# Engineering an antibody Fv against a sulfur relay protein

The target was a DsrE/DsrF/TusD sulfur relay family protein from Succinimonas.

Target sequence: MKFLVLMTMPPYGDSRLKPACDFIAAVLEKGHELSIFFLADGVWNALKTISPASDEWHPLQFFQKCSESAELFYCEAAGARRGVTPESAASFFRMSSLAELSDLSVRSDRLVVF

Starting Fv, numbered sequentially along each chain: VH: EVQLEQSGAELMKPGASVKISCKATGYKLTHYYMEWIKQRPGHSLEWIGEIYPGHGQIYYNEKVKGKVTFTADASSNTAYMQLSSLTSEDSAVYYCARSKNSFDYWGQGTTLTVSS VL: DIELTQSPATLSVTPGDSVSLSCRASQSILDSLHWYQQKSHESPRLLIKYAKNLMSGIPSRFSGSGSGTDFTLSINSVETEDFGVYFCQQNFAFPFTFGGGTKLDIK

In silico complex, binder last:
């Protein structure tokens, strides 16, 4: 089964992040195909310069692990408004567009928005 | 069976241009990144850049900006790299490699010799 | 650019020896480090992706370890087919970069 997960929340300060990541982990553990598309404030999860304390959650560690078997995209327009570019993002987050999101959603079995 | 078949060896004069092809079989070129890598004799591997033929996104290593152009033809399932204004520093083996999260299949390499 | 420093440059061993090859990144690259083997006159071959994940068809005597900045490729009981050059490569950030390589030679 192919899942498409939309992420709209930032890496810190939003209670939706933990349930979204728990869902993603469960989807991957069961061996489903997964794409993750970052929109709005969600694009801030892609910044390669995030440097949390050692006892804090680290979005890049989680999403780098996801990228081993899933495709991760962020919206170009949302990124531009928020300083997220190919140069400022970790390379396993690939810049994309809403048009490409639409094509991806048609090819997915389940769309989940967080 | 995934395979990447590159065009044959080239002997070129300084100042010329050359176009190296990389034909993919066993998968759709438009679904993966194509990476290009240079290896001079006795040197390490140098990443030249990548193209995603599915939507035409290209990233060139700044070290080769202006030297290299990537293209792809979905109908022939073939990626291309053009090198311009050749010098002896361009003499190397050039590889194409498929990528989604690592370079999992490599072409056989194309030897380019630029001789004065 | 993220620099990858491999050591040693050359390692001479007898078949049956166990060896470790080092790759050090100039900044943290998390687990985004991959290992390739290149035999004489051949294309590189992917051995290990994401520091530790052995590719299908690669002998279990190969293993990878490390995270962040320090990475190790280990070969337990080197065989004659293992001689060649080993490269590490990062894809954490553009531009992607390779280490200088470690040549594994017969003693």

All structures described here, and all gains, losses and ties in binding, were computed rather than measured.

## Round 1: VL F94L

VL Phe94, in CDR-L3, rested against target Ser91 and was replaced with leucine. The F94L variant was predicted to keep its affinity. Leucine lay against target Pro86 instead, apparently trading one modest contact for another. The starting design remained the running best.

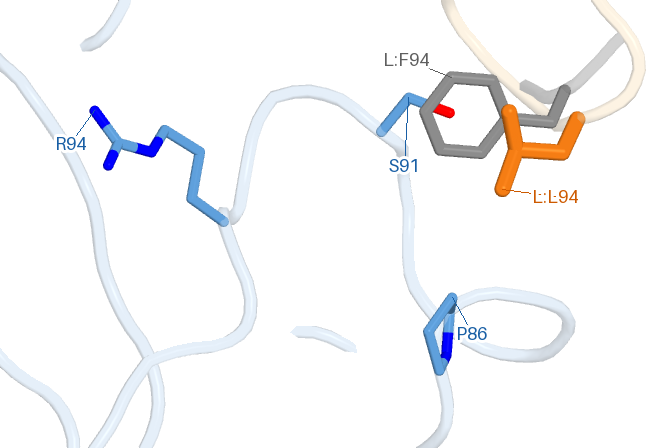
VL F94L near target Pro86, Ser91 and Arg94, with the old side chain gray, the new one orange and target residues blue. In every panel, a dashed line is a polar contact in that particular model; the description keeps to bonds found in a majority of the models.

## Round 2: VH G54R

Arginine replaced VH Gly54, a CDR-H2 residue with no lasting target contact. Introduced into the running best, G54R produced a gain in predicted binding. The arginine formed a salt bridge with target Asp103, which probably outweighed repulsion from nearby target Arg107. The replacement was carried forward.

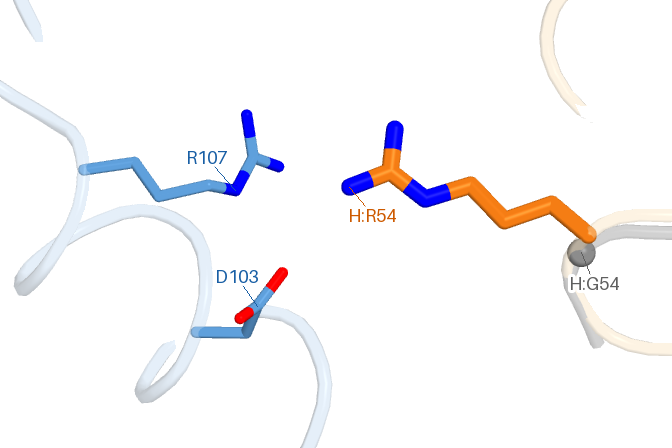
VH G54R beside target Asp103 and Arg107.

## Round 3: VH H55A and VL A93N

This round paired H55A in CDR-H2 with A93N in CDR-L3. VH His55 had packed against target Glu100 and hydrogen-bonded to it, while VL Ala93 only grazed target Lys48 and Ser91. The computed binding outcome, relative to the running best, was a loss.

VL Asn93 gained packing and a hydrogen bond with target Lys48, but VH Ala55 scarcely reached target Glu100. Losing the histidine contacts may have cost more than asparagine supplied, although neither replacement was tested alone. Both were dropped.

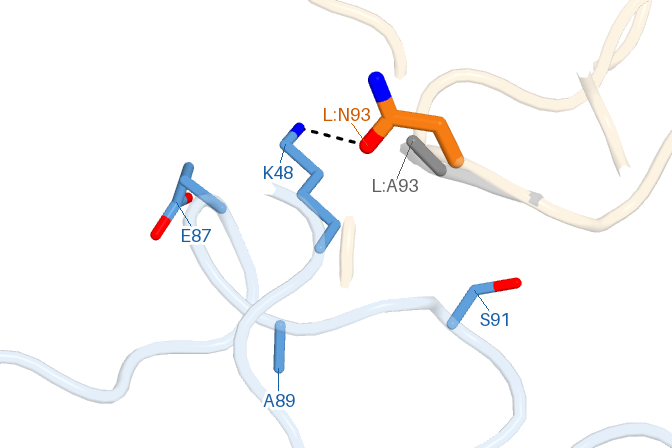
VL A93N with target Lys48, Glu87, Ala89 and Ser91.

## Round 4: VL L30P and VL S32R

Proline replaced VL Leu30 and arginine replaced VL Ser32, both in CDR-L1. The leucine had lain against target Leu60 and Gln61, and the serine had brushed target Gln64 and Phe92. The variant's modelled binding underperformed the running best by a wide margin.

The complex could not be placed reliably, so no new contacts could be assigned. Proline may have distorted the loop, or arginine may have been too large, but the effects could not be separated. Neither was kept.

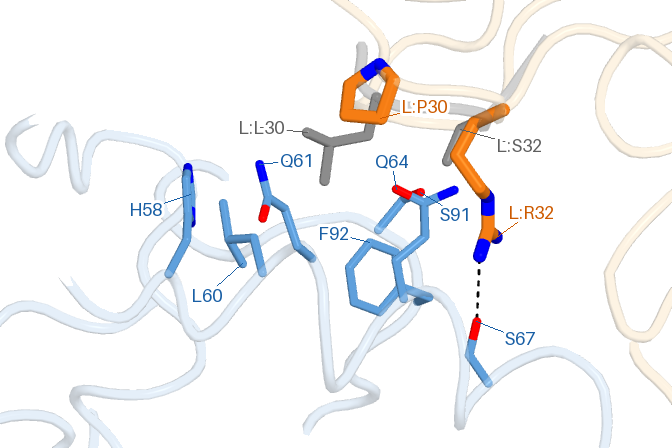
VL L30P and S32R with target residues including Leu60, Gln61, Gln64 and Phe92.

## Round 5: VL L30W

VL Leu30, which contacted the target helix at Leu60 and Gln61, was next changed to tryptophan. The L30W variant lost predicted affinity.

Tryptophan retained both contacts and added target His58, but the hydrogen bond from VH Tyr33 to target Arg94 disappeared. The bulky ring may have shifted how the Fv sat on the target. Leucine stayed.

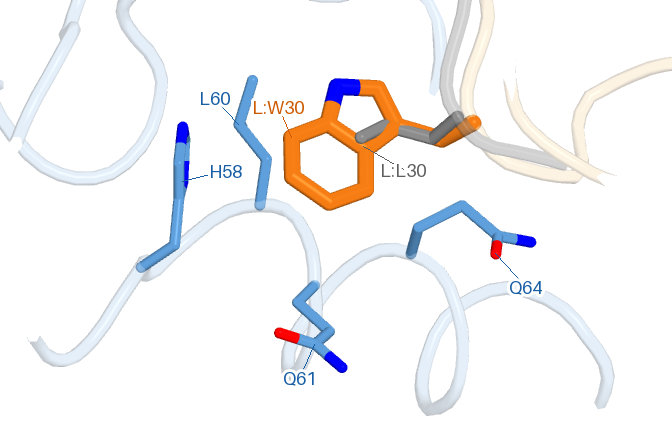
VL L30W with target His58, Leu60, Gln61 and Gln64.

## Round 6: VL Y50K

Lysine replaced VL Tyr50, whose ring in CDR-L2 lay against target Gln64 and Glu68. Introduced into the running best, Y50K produced a large loss in computed binding.

Lysine made a salt bridge with target Glu68, and VL Asp31 gained a hydrogen bond to target Gln64. However, the ring's packing was gone, as were the VH Arg54 bridge to target Asp103 and the VL Leu30 contact with target Gln61. A flexible charged chain was probably a poor substitute for a broad ring against this helix. Tyrosine was retained.

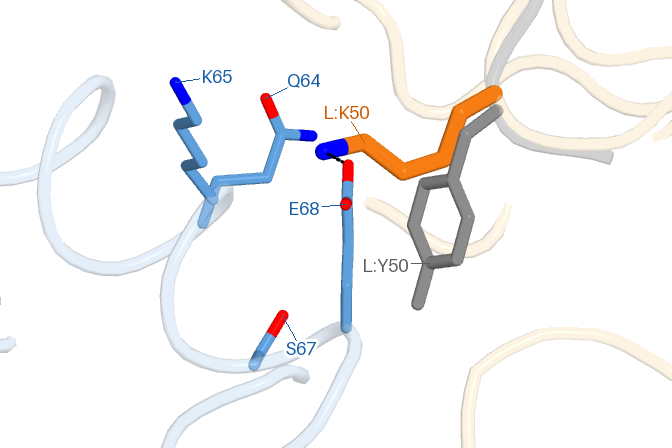
VL Y50K with target Gln64, Lys65, Ser67 and Glu68.

## Round 7: VL S32I

VL Ser32, in light contact with target Gln64 and Phe92, was changed to isoleucine. With the running best as the point of comparison, the predicted binding outcome was a loss.

Isoleucine packed more fully against both residues, so the contacts alone did not explain the result. A branched, nonpolar side chain may have crowded a site better suited to a small one. Serine stayed.

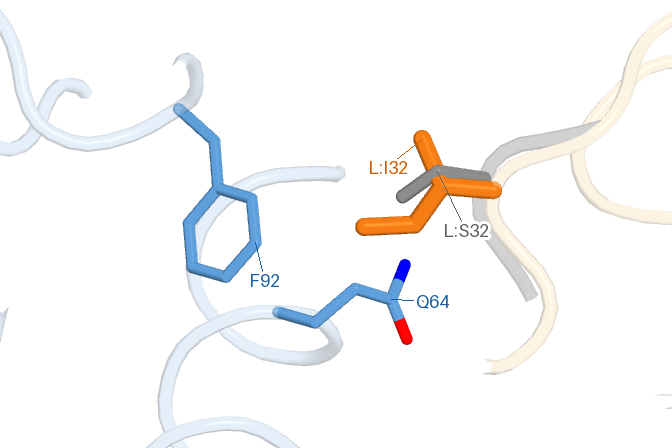
VL S32I beside target Gln64 and Phe92.

## Round 8: VL N91H

Histidine replaced VL Asn91 in CDR-L3, which had hydrogen-bonded to target Ser91 through its backbone. The N91H variant's modelled binding outperformed the running best.

Histidine preserved that bond and added one from its side chain to the same serine, while the VL Asp31 backbone bonded to target Gln64. These additions apparently outweighed three losses: the VH Tyr33 bond to target Arg94, the VH Arg54 bridge to target Asp103, and VL Tyr50 packing against target Gln64. N91H joined the running best.

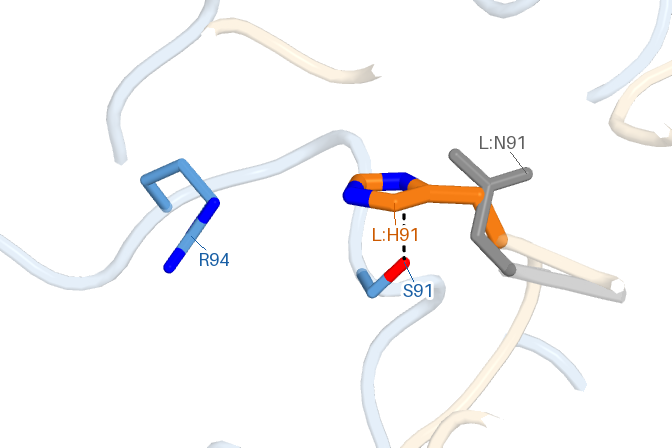
VL N91H with target Ser91 and Arg94.

## Round 9: VH N101H

VH Asn101, in CDR-H3, only skimmed target Ser67, Phe92 and Arg94 before its replacement with histidine. The N101H variant kept about the same predicted affinity.

Histidine bonded to the backbone of target Ser67 and packed against target Glu68, Ser69 and Ala70. Meanwhile, VL His91 lost its side-chain bond to target Ser91, possibly cancelling the benefit. The replacement was not adopted.

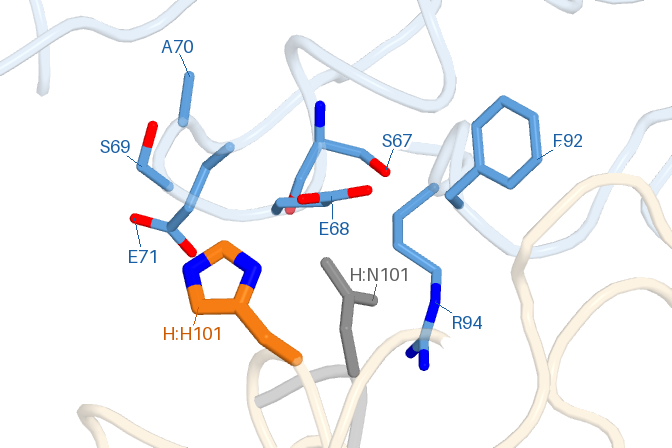
VH N101H with target residues including Ser67, Glu68, Ser69 and Ala70.

## Round 10: VH L29I and VH I58A

VH Leu29 in CDR-H1 became isoleucine, and VH Ile58 in CDR-H2 became alanine. Neither original residue had a persistent target contact. Introduced into the running best, the pair produced no net change in computed binding. The new residues also made no lasting contact, which likely explained the tie, and neither was kept.

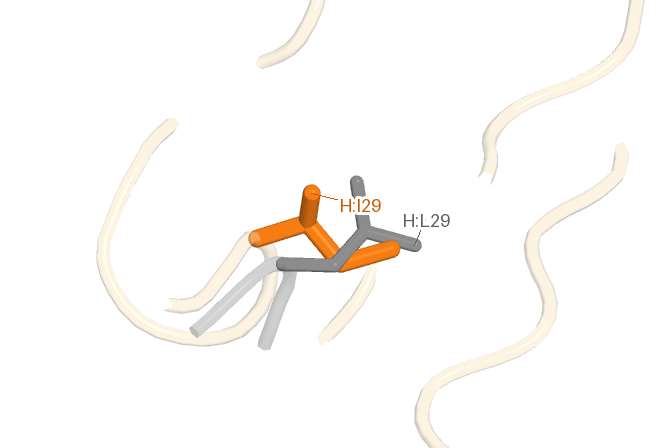
VH L29I, with no target residue near enough to be drawn.

## Round 11: VH H55Y

Tyrosine replaced VH His55, which was hydrogen-bonded to target Glu100. Against the running best, the predicted binding outcome was a wash.

Tyrosine packed against target Glu100 and bonded to target Asp103. Elsewhere, VH Tyr59 lost its packing with target Glu87, and VL His91 lost its side-chain bond to target Ser91. The changes seemed to balance, and the running best was unchanged.

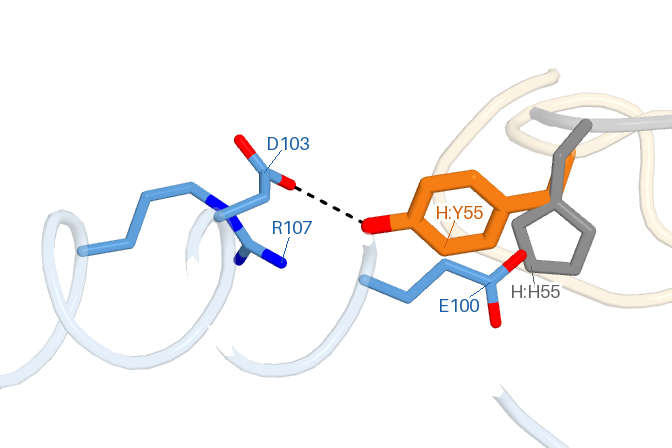
VH H55Y with target Glu100, Asp103 and Arg107.

## Round 12: VL F92I

VL Phe92, in CDR-L3, was replaced with isoleucine. Its ring had nestled among target Lys48, Leu60, Ala90 and Phe92, while its backbone hydrogen-bonded to target Ser91. The F92I variant's modelled binding underperformed the running best.

The backbone bonds survived, but of the packing partners only target Phe92 remained. Isoleucine probably lacked the reach and flat surface needed to span this patch. Phenylalanine was retained.

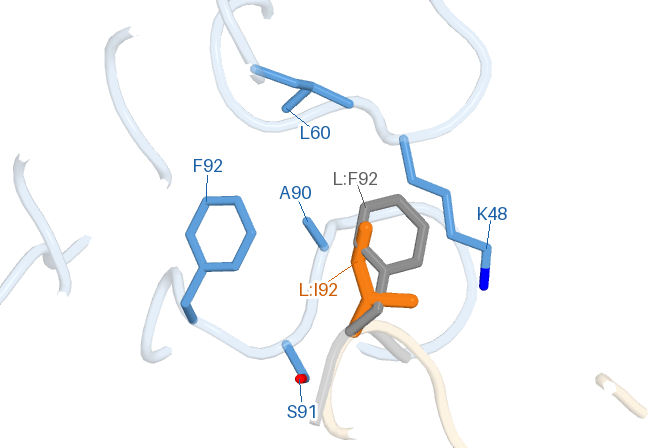
VL F92I with target Lys48, Leu60, Ala90, Ser91 and Phe92.

## Round 13: VH H55Y and VH Q57R

H55Y was combined with Q57R, also in CDR-H2. VH His55 had bonded to target Glu100, and VH Gln57 to the backbone of target Met95. The double variant was predicted to gain affinity.

VH Arg57 kept the backbone bond, packed against target Met95 and formed a salt bridge with target Glu100. VH Tyr55 repeated its round 11 contacts, and VH Arg54 regained its bridge to target Asp103, although VL His91 lost its side-chain bond to target Ser91. Because H55Y alone had been neutral, the gain probably came from the arginine's pairing with this acidic surface, perhaps assisted by tyrosine. Both replacements were carried forward.

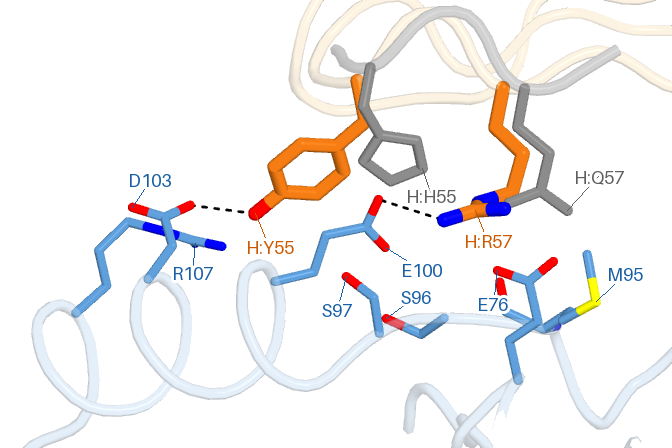
VH H55Y and Q57R with target residues including Glu76, Met95, Glu100 and Asp103.

## Round 14: VH Y55F

VH Tyr55 lay against target Glu100 and bonded to target Asp103, and Y55F removed its hydroxyl group. Introduced into the running best, this replacement left predicted binding essentially unchanged.

Phenylalanine packed against both acidic residues without the hydrogen bond, suggesting that the ring mattered more than the hydroxyl. Tyrosine stayed in the running best.

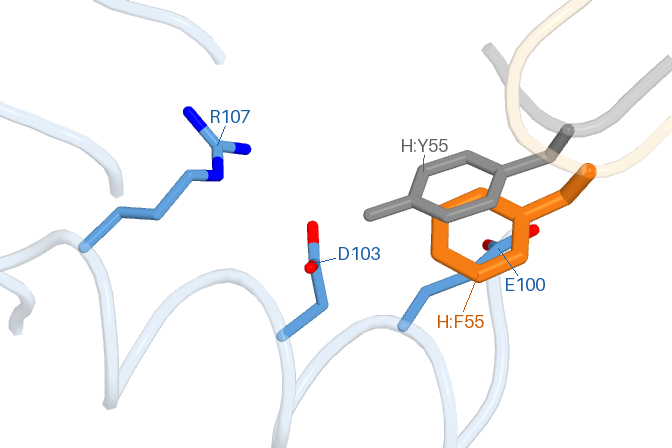
VH Y55F with target Glu100, Asp103 and Arg107.

## Round 15: VL F96L

Leucine replaced VL Phe96, a CDR-L3 residue resting against target Ser91. The computed binding outcome, compared with the running best, was a gain.

Leucine itself hardly reached the serine. However, VH Asn101 now packed against target Phe92 and bonded to target Arg94, and VH Arg57 packed against target Glu100, while VL Asn53 lost a hydrogen bond to target Glu68. The smaller side chain may have let the VH loops settle closer to the target. F96L was kept.

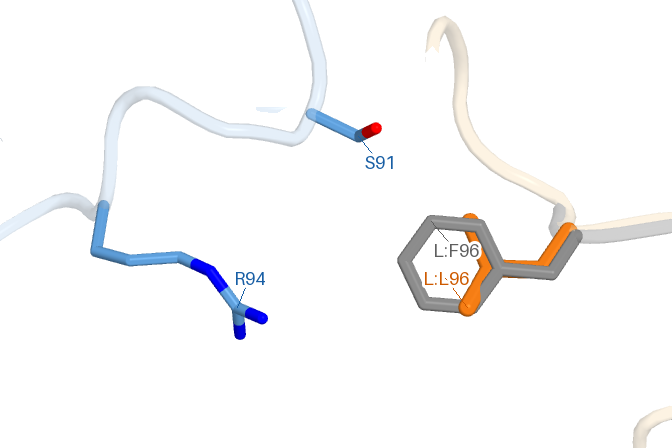
VL F96L near target Ser91 and Arg94.

## The resulting design and what the target favored

The overall best design carried VH G54R, H55Y and Q57R with VL N91H and F96L. Its predicted binding was far better than that of the starting Fv, and its interface was modelled with confidence.

Final sequence: VH: EVQLEQSGAELMKPGASVKISCKATGYKLTHYYMEWIKQRPGHSLEWIGEIYPRYGRIYYNEKVKGKVTFTADASSNTAYMQLSSLTSEDSAVYYCARSKNSFDYWGQGTTLTVSS VL: DIELTQSPATLSVTPGDSVSLSCRASQSILDSLHWYQQKSHESPRLLIKYAKNLMSGIPSRFSGSGSGTDFTLSINSVETEDFGVYFCQQHFAFPLTFGGGTKLDIK

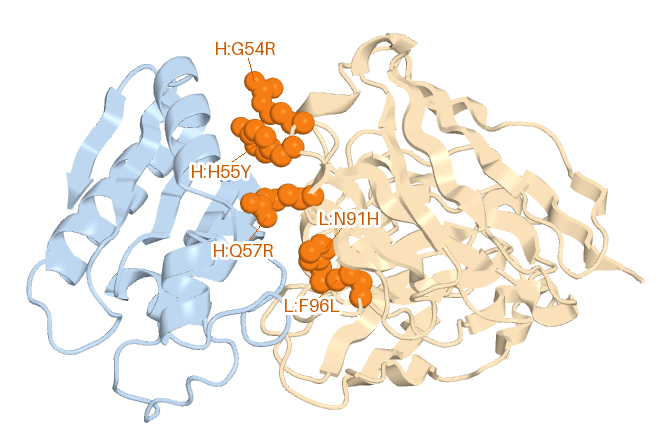
The final complex, with the target pale blue, the binder pale orange and side chains that differ from the start as orange spheres.

In VH, the predictions favored long, positive side chains facing the target's acidic residues. Arg54 paired with target Asp103, and Arg57 with target Glu76 and Glu100. Between them, position 55 accepted histidine, tyrosine or phenylalanine, suggesting a preference for a ring. VH Tyr33, Glu50 and Asn101 met target Arg94 with packing, an opposite charge and a hydrogen bond, respectively.

In VL, the predictions favored hydrogen bonds to target Ser91 from the CDR-L3 backbone and His91, together with aromatic residues at 50 and 92. They also preferred leucine at 30 and 96 and a small serine at 32.

The predictions argued against exchanging the rings at VL 50 and 92 for lysine and isoleucine, respectively, adding bulk at VL 30 or 32, or combining proline and arginine at those two sites. An extra local contact was not enough in itself, and its value seemed to depend on how the rest of the interface responded.